Side-chain swaps in a nanobody against a nuclear pore complex subunit

The target is a nuclear pore complex subunit from Cytophagales, possibly just one domain of it: MYTAKGTESSPEIHLDFQKGLFRISGKSIPENPWEVYQPILDHLAEYQKAPISDTILEIELEFFNTSSSKMLLDIINELEKIHAANKSNVLIKWMYNDEDMMEVGEDFKYLLSVPFELINVS

The starting nanobody, numbered sequentially along its chain: QVQLVESGGGLVQPGRSLRLSCAASGYRLRLFTIAWYRQAPGKQRELVASIALYDITNYADSVKGRFTISRDNGKNTVYLQMNSLKPEDTAVYYCNVVEFNYWGQGTQVTVSS

Modelled complex:
């Protein structure tokens, strides 16, 4: 399991490899997005070798910047590869509480082939 | 396959206006920072304006109050409205997706009498 505690500028991260349950939540406006998101990519490089049968990524961000957009897309693309290779049944859950975040989630969904659900949590 | 296409350049007299367009395929421009840069002959390429998530904009001091960057998410297009054009604005204008460092081919703007 990998965890990172959320701050005012960085998200809370939970990666449970045994359950295939990954969660990114809070705010993401880091000065150094690599320090926040590269550990996730590194862990996914190991996970993809022998993933669990069902993998869920939950994203519930209140606010994030465009450098986080790129890192999130990179993470989801790695999961999309696992899905396309039939190594795991991957589902992305985009959780939103306002229209702006819903529309951003739709833009991510548009770019991706992986199963992607938009979930209203307001 | 990502493509950025700039359009709207031309020859205009000082004090006139032009609107540049940057249309994209293969990307959703809302997710990323889109910037207009310009390069005059013999000069370095310089930032003119940028627009990011939540319509956060930034402008070079030399264009503040005269240029406006905007986005139409439905058309997946970013615009640069250039008012009160001066000869000093003469340059090739480039659209750039900052996070991926993708560039269009540029569109020429010439301001002369």
């Amino acid at each position: 399991m990998y965890t990172a505690k959320g701050t005012e500028s960085s998200p809370e991260i939970h990666l449970d490899f045994q359950k295939g349950l990954f969660r990114i939540s809070g705010k993401s406006i880091p000065e150094n997005p690599w320090e926040v998101y590269q550990p996730i990519l590194d862990h996914l490089a190991e996970y993809q070798k022998a993933p669990i049968s069902d993998t869920i990524l939950e994203i519930e961000l209140e606010f994030f910047n465009t450098s986080s957009s790129k890192m999130l897309l990179d993470i989801i693309n790695e999961l999309e590869k696992i899905h396309a290779a039939n190594k795991s049944n991957v589902l992305i859950k985009w959780m939103y509480n306002d229209e702006d975040m819903m529309e951003v989630g739709e833009d991510f969904k548009y770019l991706l082939s992986v199963p992607f659900e938009l979930i209203n949590v307001s | 396959q990502v493509q950025l296409v700039e359009s709207g350049g031309g020859l205009v007299q000082p004090g006139r206006s032009l609107r540049l367009s940057c249309a994209a395929s293969g990307y959703r421009l809302r997710l990323f920072t889109i910037a207009w840069y310009r390069q005059a002959p013999g000069k370095q390429r310089e930032l003119v304006a940028s627009i990011a998530l939540y319509d956060i904009t930034n402008y070079a001091d030399s264009v503040k109050g005269r240029f406006t960057i905007s986005r139409d998410n439905g058309k997946n297009t970013v615009y640069l409205q250039m008012n009160s054009l001066k000869p000093e604005d003469t340059a090739v204008y480039y659209c750039n997706v900052v996070e991926f460092n993708y560039w269009g081919q540029g569109t020429q703007v010439t301001v002369s009498s």

All structures and outcomes here are model predictions, and none has been checked by experiment.

Round 1. Y54R replaces a CDR2 tyrosine that rests against target Phe63. Relative to the starting design, our baseline, the swap is predicted to be deleterious. Arg54 only grazes Phe63, although binder Leu53 picks up target Asn65. A flexible, charged chain is probably a poorer partner for phenylalanine than another ring.

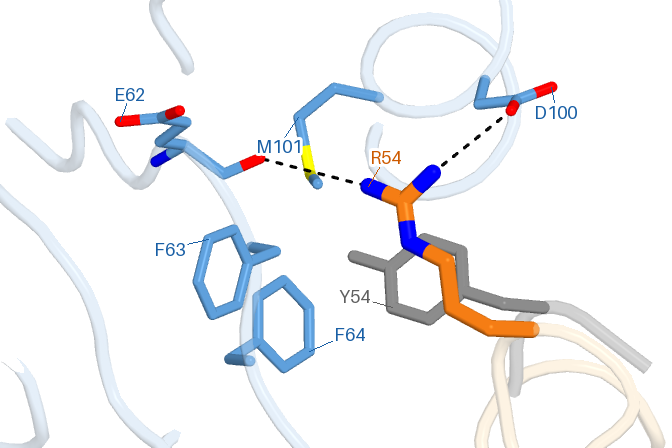
Y54R near target Phe63 and Phe64, with the old side chain gray, the new one orange and target residues blue. Throughout, dashed lines are the polar contacts of just the one model drawn; the description keeps to bonds found in a majority of the models.

Round 2. L53Q changes the neighboring leucine, which packs against target Phe64. The predicted effect is negative. Gln53 keeps that contact, reaches target Asn65 and Thr66, and hydrogen-bonds to the backbone of Phe64 and Thr66. The added contacts don't explain the result, though burying a polar amide may cost more than they repay.

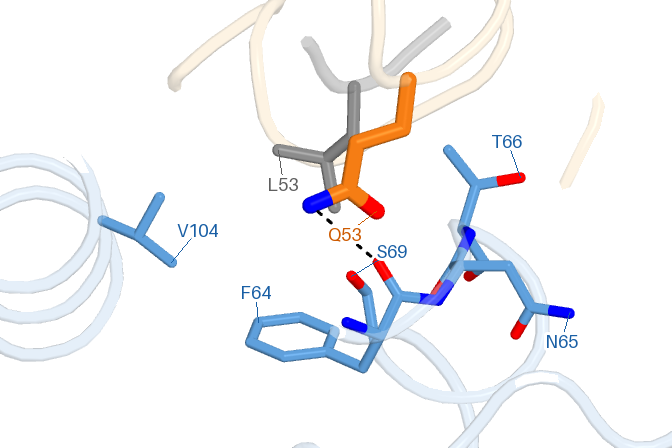
L53Q with target Phe64, Asn65 and Thr66.

Round 3. Y27W/R30D alters CDR1, where Tyr27 brushes target Leu111 and Arg30 forms salt bridges with target Glu103 and Asp107. By the model, this variant is far less likely to bind. It cannot be placed reliably on the target. Aspartate facing an acidic helix is the natural suspect, but the tryptophan could contribute too.

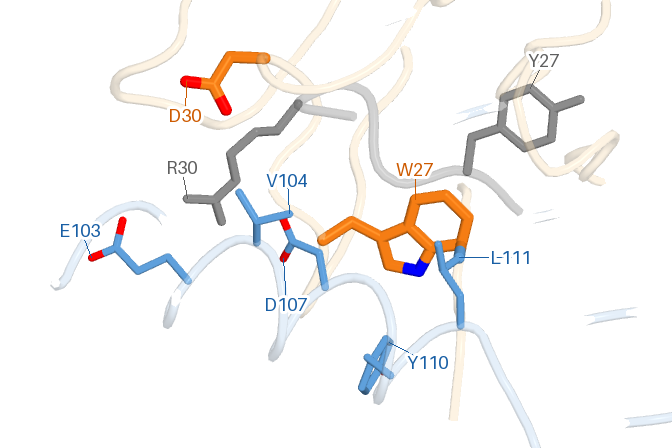
R30D and Y27W with target Glu103, Asp107 and Leu111.

Round 4. G26A/T33I replaces a glycine that skims target Leu111 and a threonine hydrogen-bonded to target Thr66. The pair is predicted to be deleterious. Ala26 stays marginal, and Ile33 touches Thr66 without the hydrogen bond. Binder Glu99 also loses Thr66, and binder Phe32 leaves target Ser69. New backbone hydrogen bonds form elsewhere, but Thr66 may be missing its polar side-chain partners.

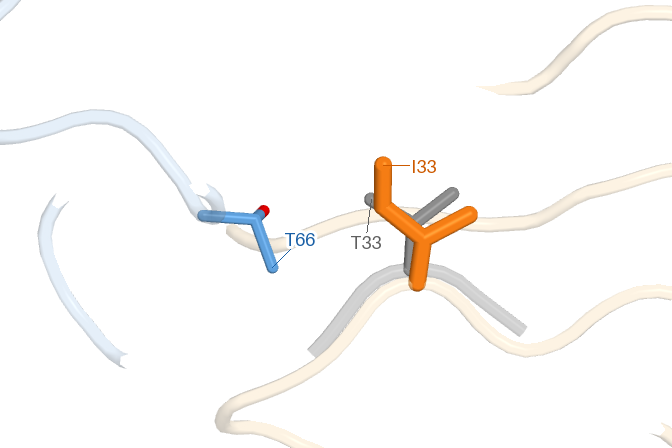
T33I beside target Thr66.

Round 5. Y27F/R30S trims the tyrosine near target Leu111 and again replaces the arginine paired with target Glu103 and Asp107. The predicted effect is strongly negative, and no dependable binding pose emerges. Serine brings no negative charge, so simply losing the arginine may be enough, although Y27F confounds the comparison.

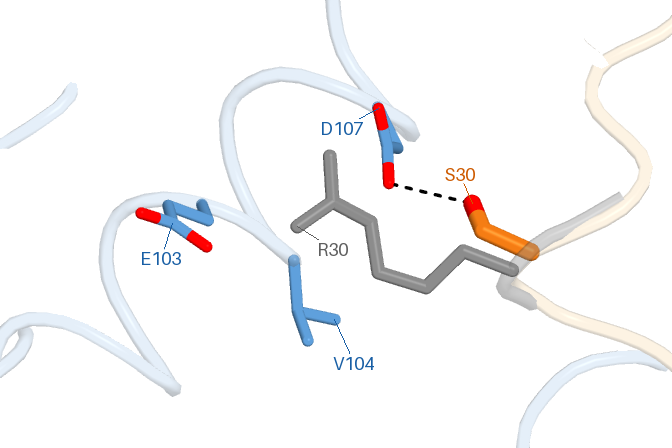
R30S with target Glu103, Val104 and Asp107.

Round 6. L53M/Y54K changes the CDR2 residues lying against target Phe64 and Phe63, respectively. The model rates this variant less likely to bind. Met53 holds Phe64 and adds target Thr66, while Lys54 finds no lasting contact. As in round 1, losing the ring at 54 is a plausible cause, but methionine's share is unknown.

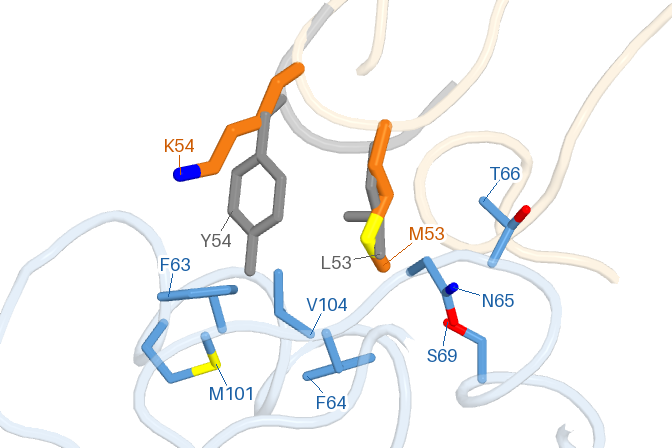
L53M and Y54K with target Phe63, Phe64 and Thr66.

Round 7. F32P/E99M replaces a phenylalanine touching target Ser69 and a CDR3 glutamate that hydrogen-bonds to target Thr66 and lies along Lys70. Together they are predicted to be highly deleterious, leaving the pose uncertain. Proline constrains the backbone, and methionine gives up a carboxylate beside lysine; either could be responsible.

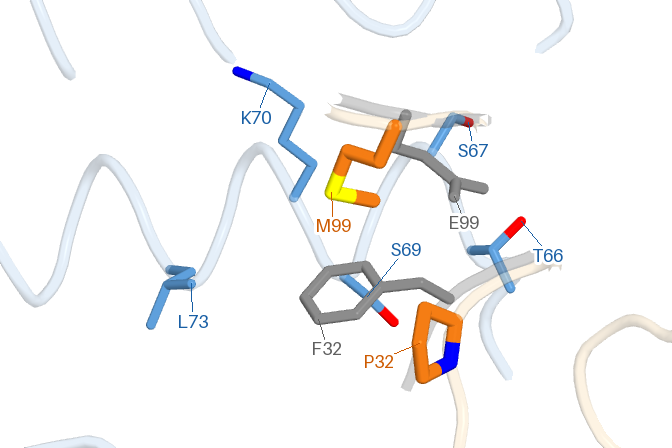
E99M and F32P, overlaid on the baseline pose, with target Thr66, Ser69 and Lys70.

Round 8. R30S now comes alone, removing the side chain that pairs with target Glu103 and Asp107. The variant is much less likely to bind, by the model, and again has no reliable pose. This swap is therefore sufficient to account for round 5, and suggests that Arg30's salt bridges anchor the interface.

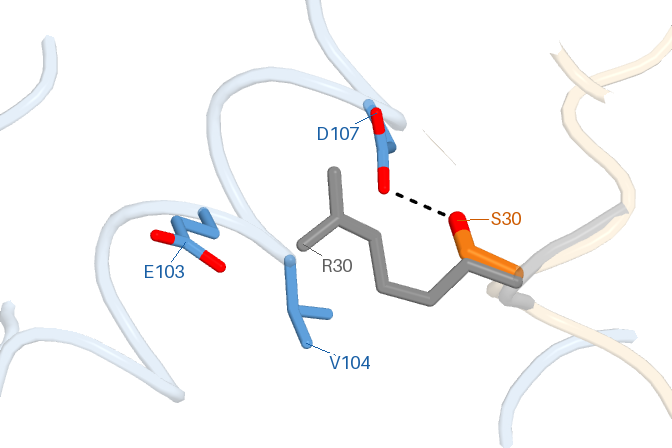
R30S by itself, with target Glu103, Val104 and Asp107.

Round 9. T33E/Y54H exchanges the threonine hydrogen-bonded to target Thr66 and the tyrosine against target Phe63. The combination is predicted to be beneficial and becomes the baseline. His54 keeps a ring on Phe63 and adds a hydrogen bond to the backbone of target Phe64, while Glu33 hardly reaches Thr66. Histidine's mix of packing and polarity is an appealing explanation, but neither swap is isolated.

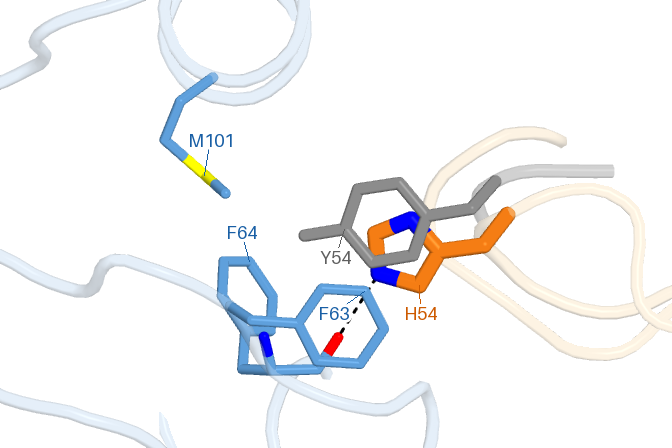
Y54H with target Phe63, Phe64 and Met101.

Round 10. I34T changes a CDR1 residue with no consistent target contact. The predicted effect is positive, and the swap joins the baseline. Thr34 also stays off the target, but binder Leu31 gains target Val104 and binder Glu99 loses its packing against target Thr66. The benefit is presumably indirect, perhaps a shift in how CDR1 sits.

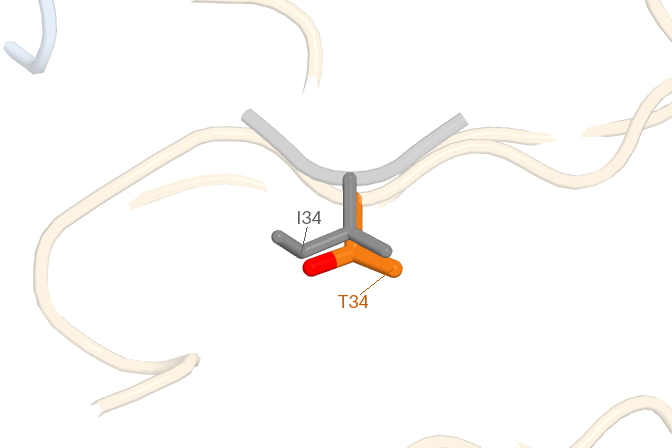
I34T, with no target residue close enough to be drawn.

Round 11. F32P is tried alone, at a point where Phe32 lies against target Ser69 and Lys70. The model finds binding far less likely and settles on no clear pose. Proline removes both the aromatic ring and a backbone NH, and may distort CDR1. It could likewise have been enough to cause the round 7 result.

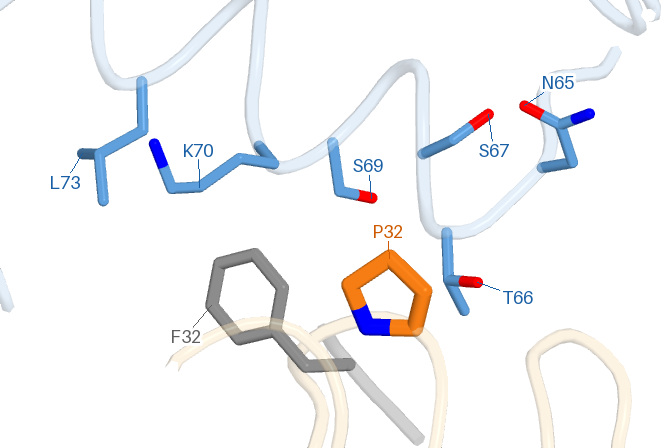
F32P, overlaid on the baseline pose, with target Ser69 and Lys70.

Round 12. L53A shortens the leucine that sits against target Phe64. This is predicted to be strongly deleterious. Ala53 touches target Asn65 instead, while binder His54 loses target Phe63 and binder Leu31 loses target Val104. Leucine's nonpolar bulk seems to help seat both loops.

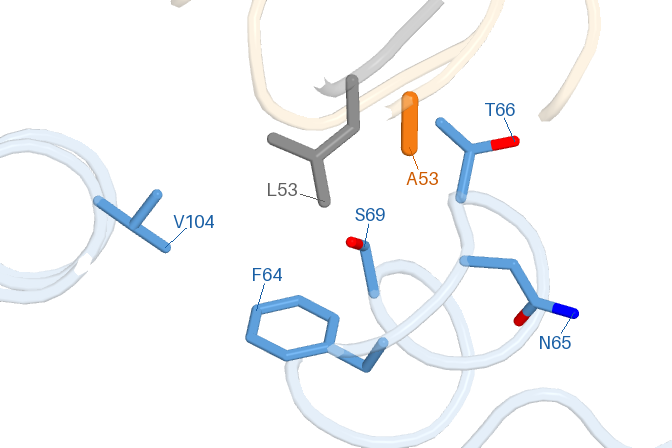
L53A with target Phe64, Asn65 and Val104.

Round 13. L31S replaces a leucine that packs against target Val104, Asp107 and Phe108 and hydrogen-bonds through its backbone to target Ser69. By the model, the variant is more likely to bind, so it becomes the baseline. Ser31 keeps Val104 and hydrogen-bonds to Asp107. Binder Arg30 adds a salt bridge to target Glu106, Phe32 moves from target Ser69 and Lys70 to Asp107, and Arg28 leaves target Leu111. A small hydroxyl side chain apparently lets CDR1 settle against the acidic helix.

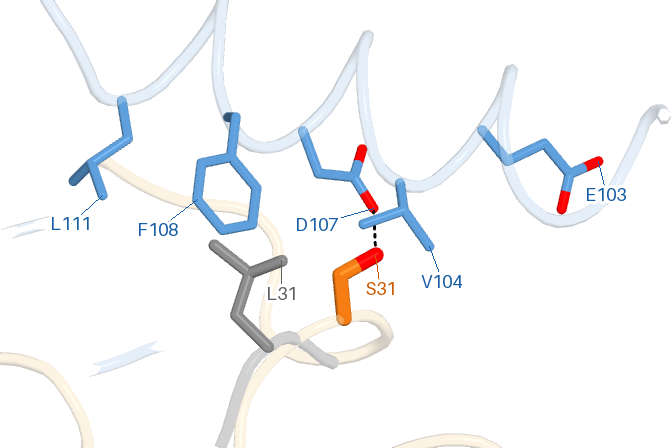
L31S with target Val104, Asp107 and Phe108.

Round 14. Y27F/E99L changes the tyrosine at the edge of target Tyr110 and Leu111, and the glutamate now lying across target Thr66, Ser69, Lys70 and Leu73. The predicted effect is large and negative. Phe27 remains peripheral, and Leu99 trades Thr66 for target Phe108. Binder Arg28 shifts from Tyr110 to target Glu103 and Glu106, while Arg30 loses its Glu106 salt bridge. Removing the negative charge beside Lys70 may be the problem, though Y27F cannot be excluded.

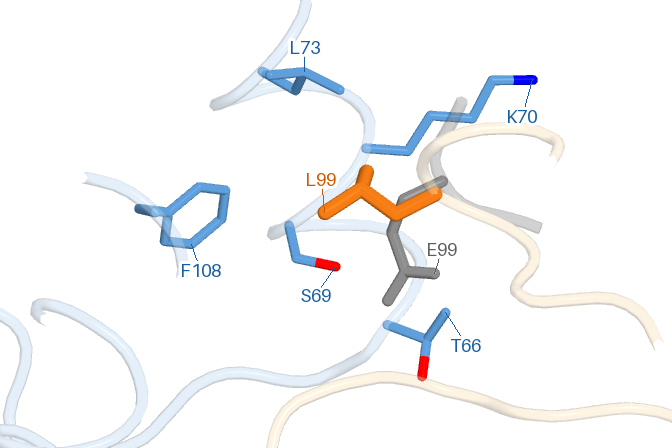
E99L with target Thr66, Lys70, Leu73 and Phe108.

Round 15. R28W replaces an arginine resting on target Asp107 and Tyr110. The swap is predicted to be deleterious. Trp28 makes no sustained contact, and binder Phe32 loses Asp107, although binder Leu53 contacts target Phe64 again. A flexible cation probably suits this acidic edge better than a rigid ring.

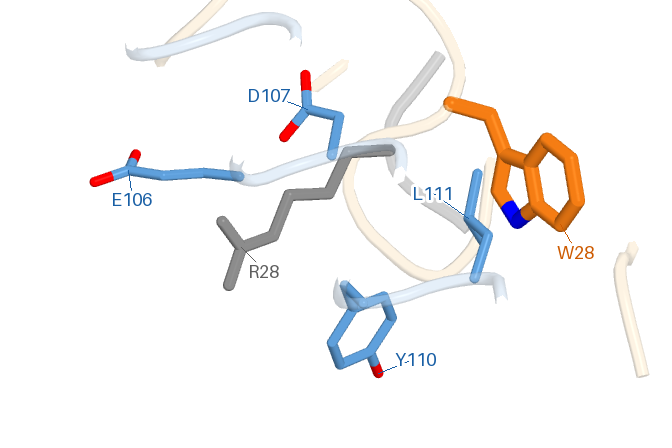
R28W with target Asp107, Tyr110 and Leu111.

Round 16. S31K replaces the serine that touches target Val104 and hydrogen-bonds to Asp107. The model makes binding much less likely and yields no trustworthy pose. Despite the nearby acids, lysine may be too long for this spot, or its charge poorly placed so close to binder Arg28 and Arg30.

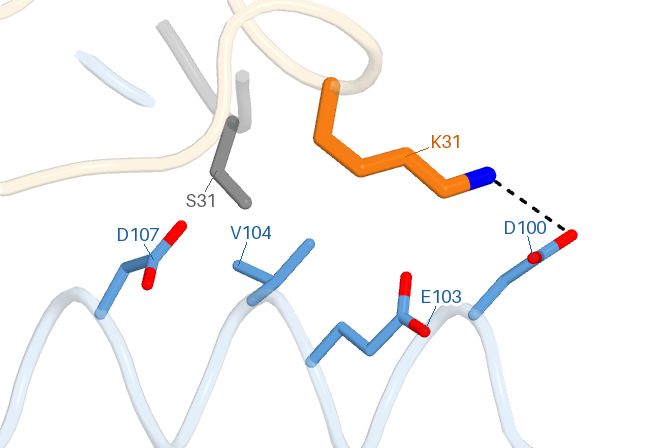
S31K with target Glu103, Val104 and Asp107.

The best design overall is the round 13 baseline, carrying L31S/T33E/I34T/Y54H. It is predicted to be far more likely to bind than the start, with a confidently modelled interface: QVQLVESGGGLVQPGRSLRLSCAASGYRLRSFETAWYRQAPGKQRELVASIALHDITNYADSVKGRFTISRDNGKNTVYLQMNSLKPEDTAVYYCNVVEFNYWGQGTQVTVSS

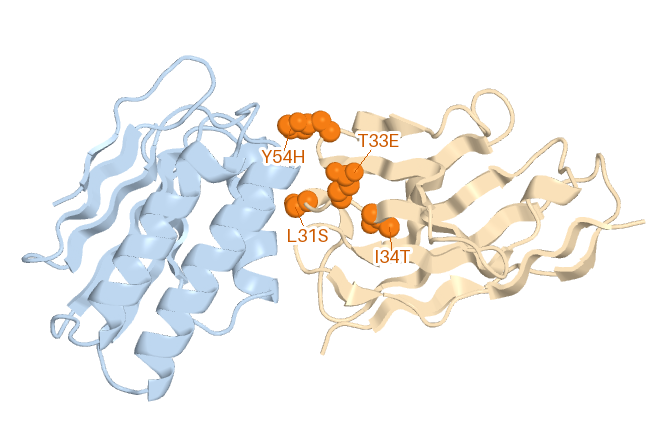
The final complex, target pale blue and binder pale orange, with side chains that differ from the start as orange spheres.

For this target, the predictions favor a CDR1 that complements the acidic helix. That means Arg30 to pair with target Glu103, Glu106 and Asp107, Arg28 against Asp107 and Tyr110, and a small hydrogen-bonding serine at 31. In the final model, binder Phe32 covers target Asp107, Phe108 and Leu111, with Thr34 probably helping indirectly.

Around target Thr66 and Lys70, the predictions lean toward polar partners: binder Glu33, which ends up hydrogen-bonded to Thr66, and Glu99, though neither position was varied alone. Nonpolar packing comes from binder Phe100 on target Leu73 and Leu111, and from Leu53, finally on target Val104. A ring at 54 looks preferable to a long cation, although His54 is not among the final model's main contacts.

The modelled results argue most strongly against removing Arg30, putting lysine at 31 or proline at 32, and shrinking Leu53. They also discourage tryptophan at 28, glutamine at 53 and, less certainly, hydrophobic replacements at 33 and 99.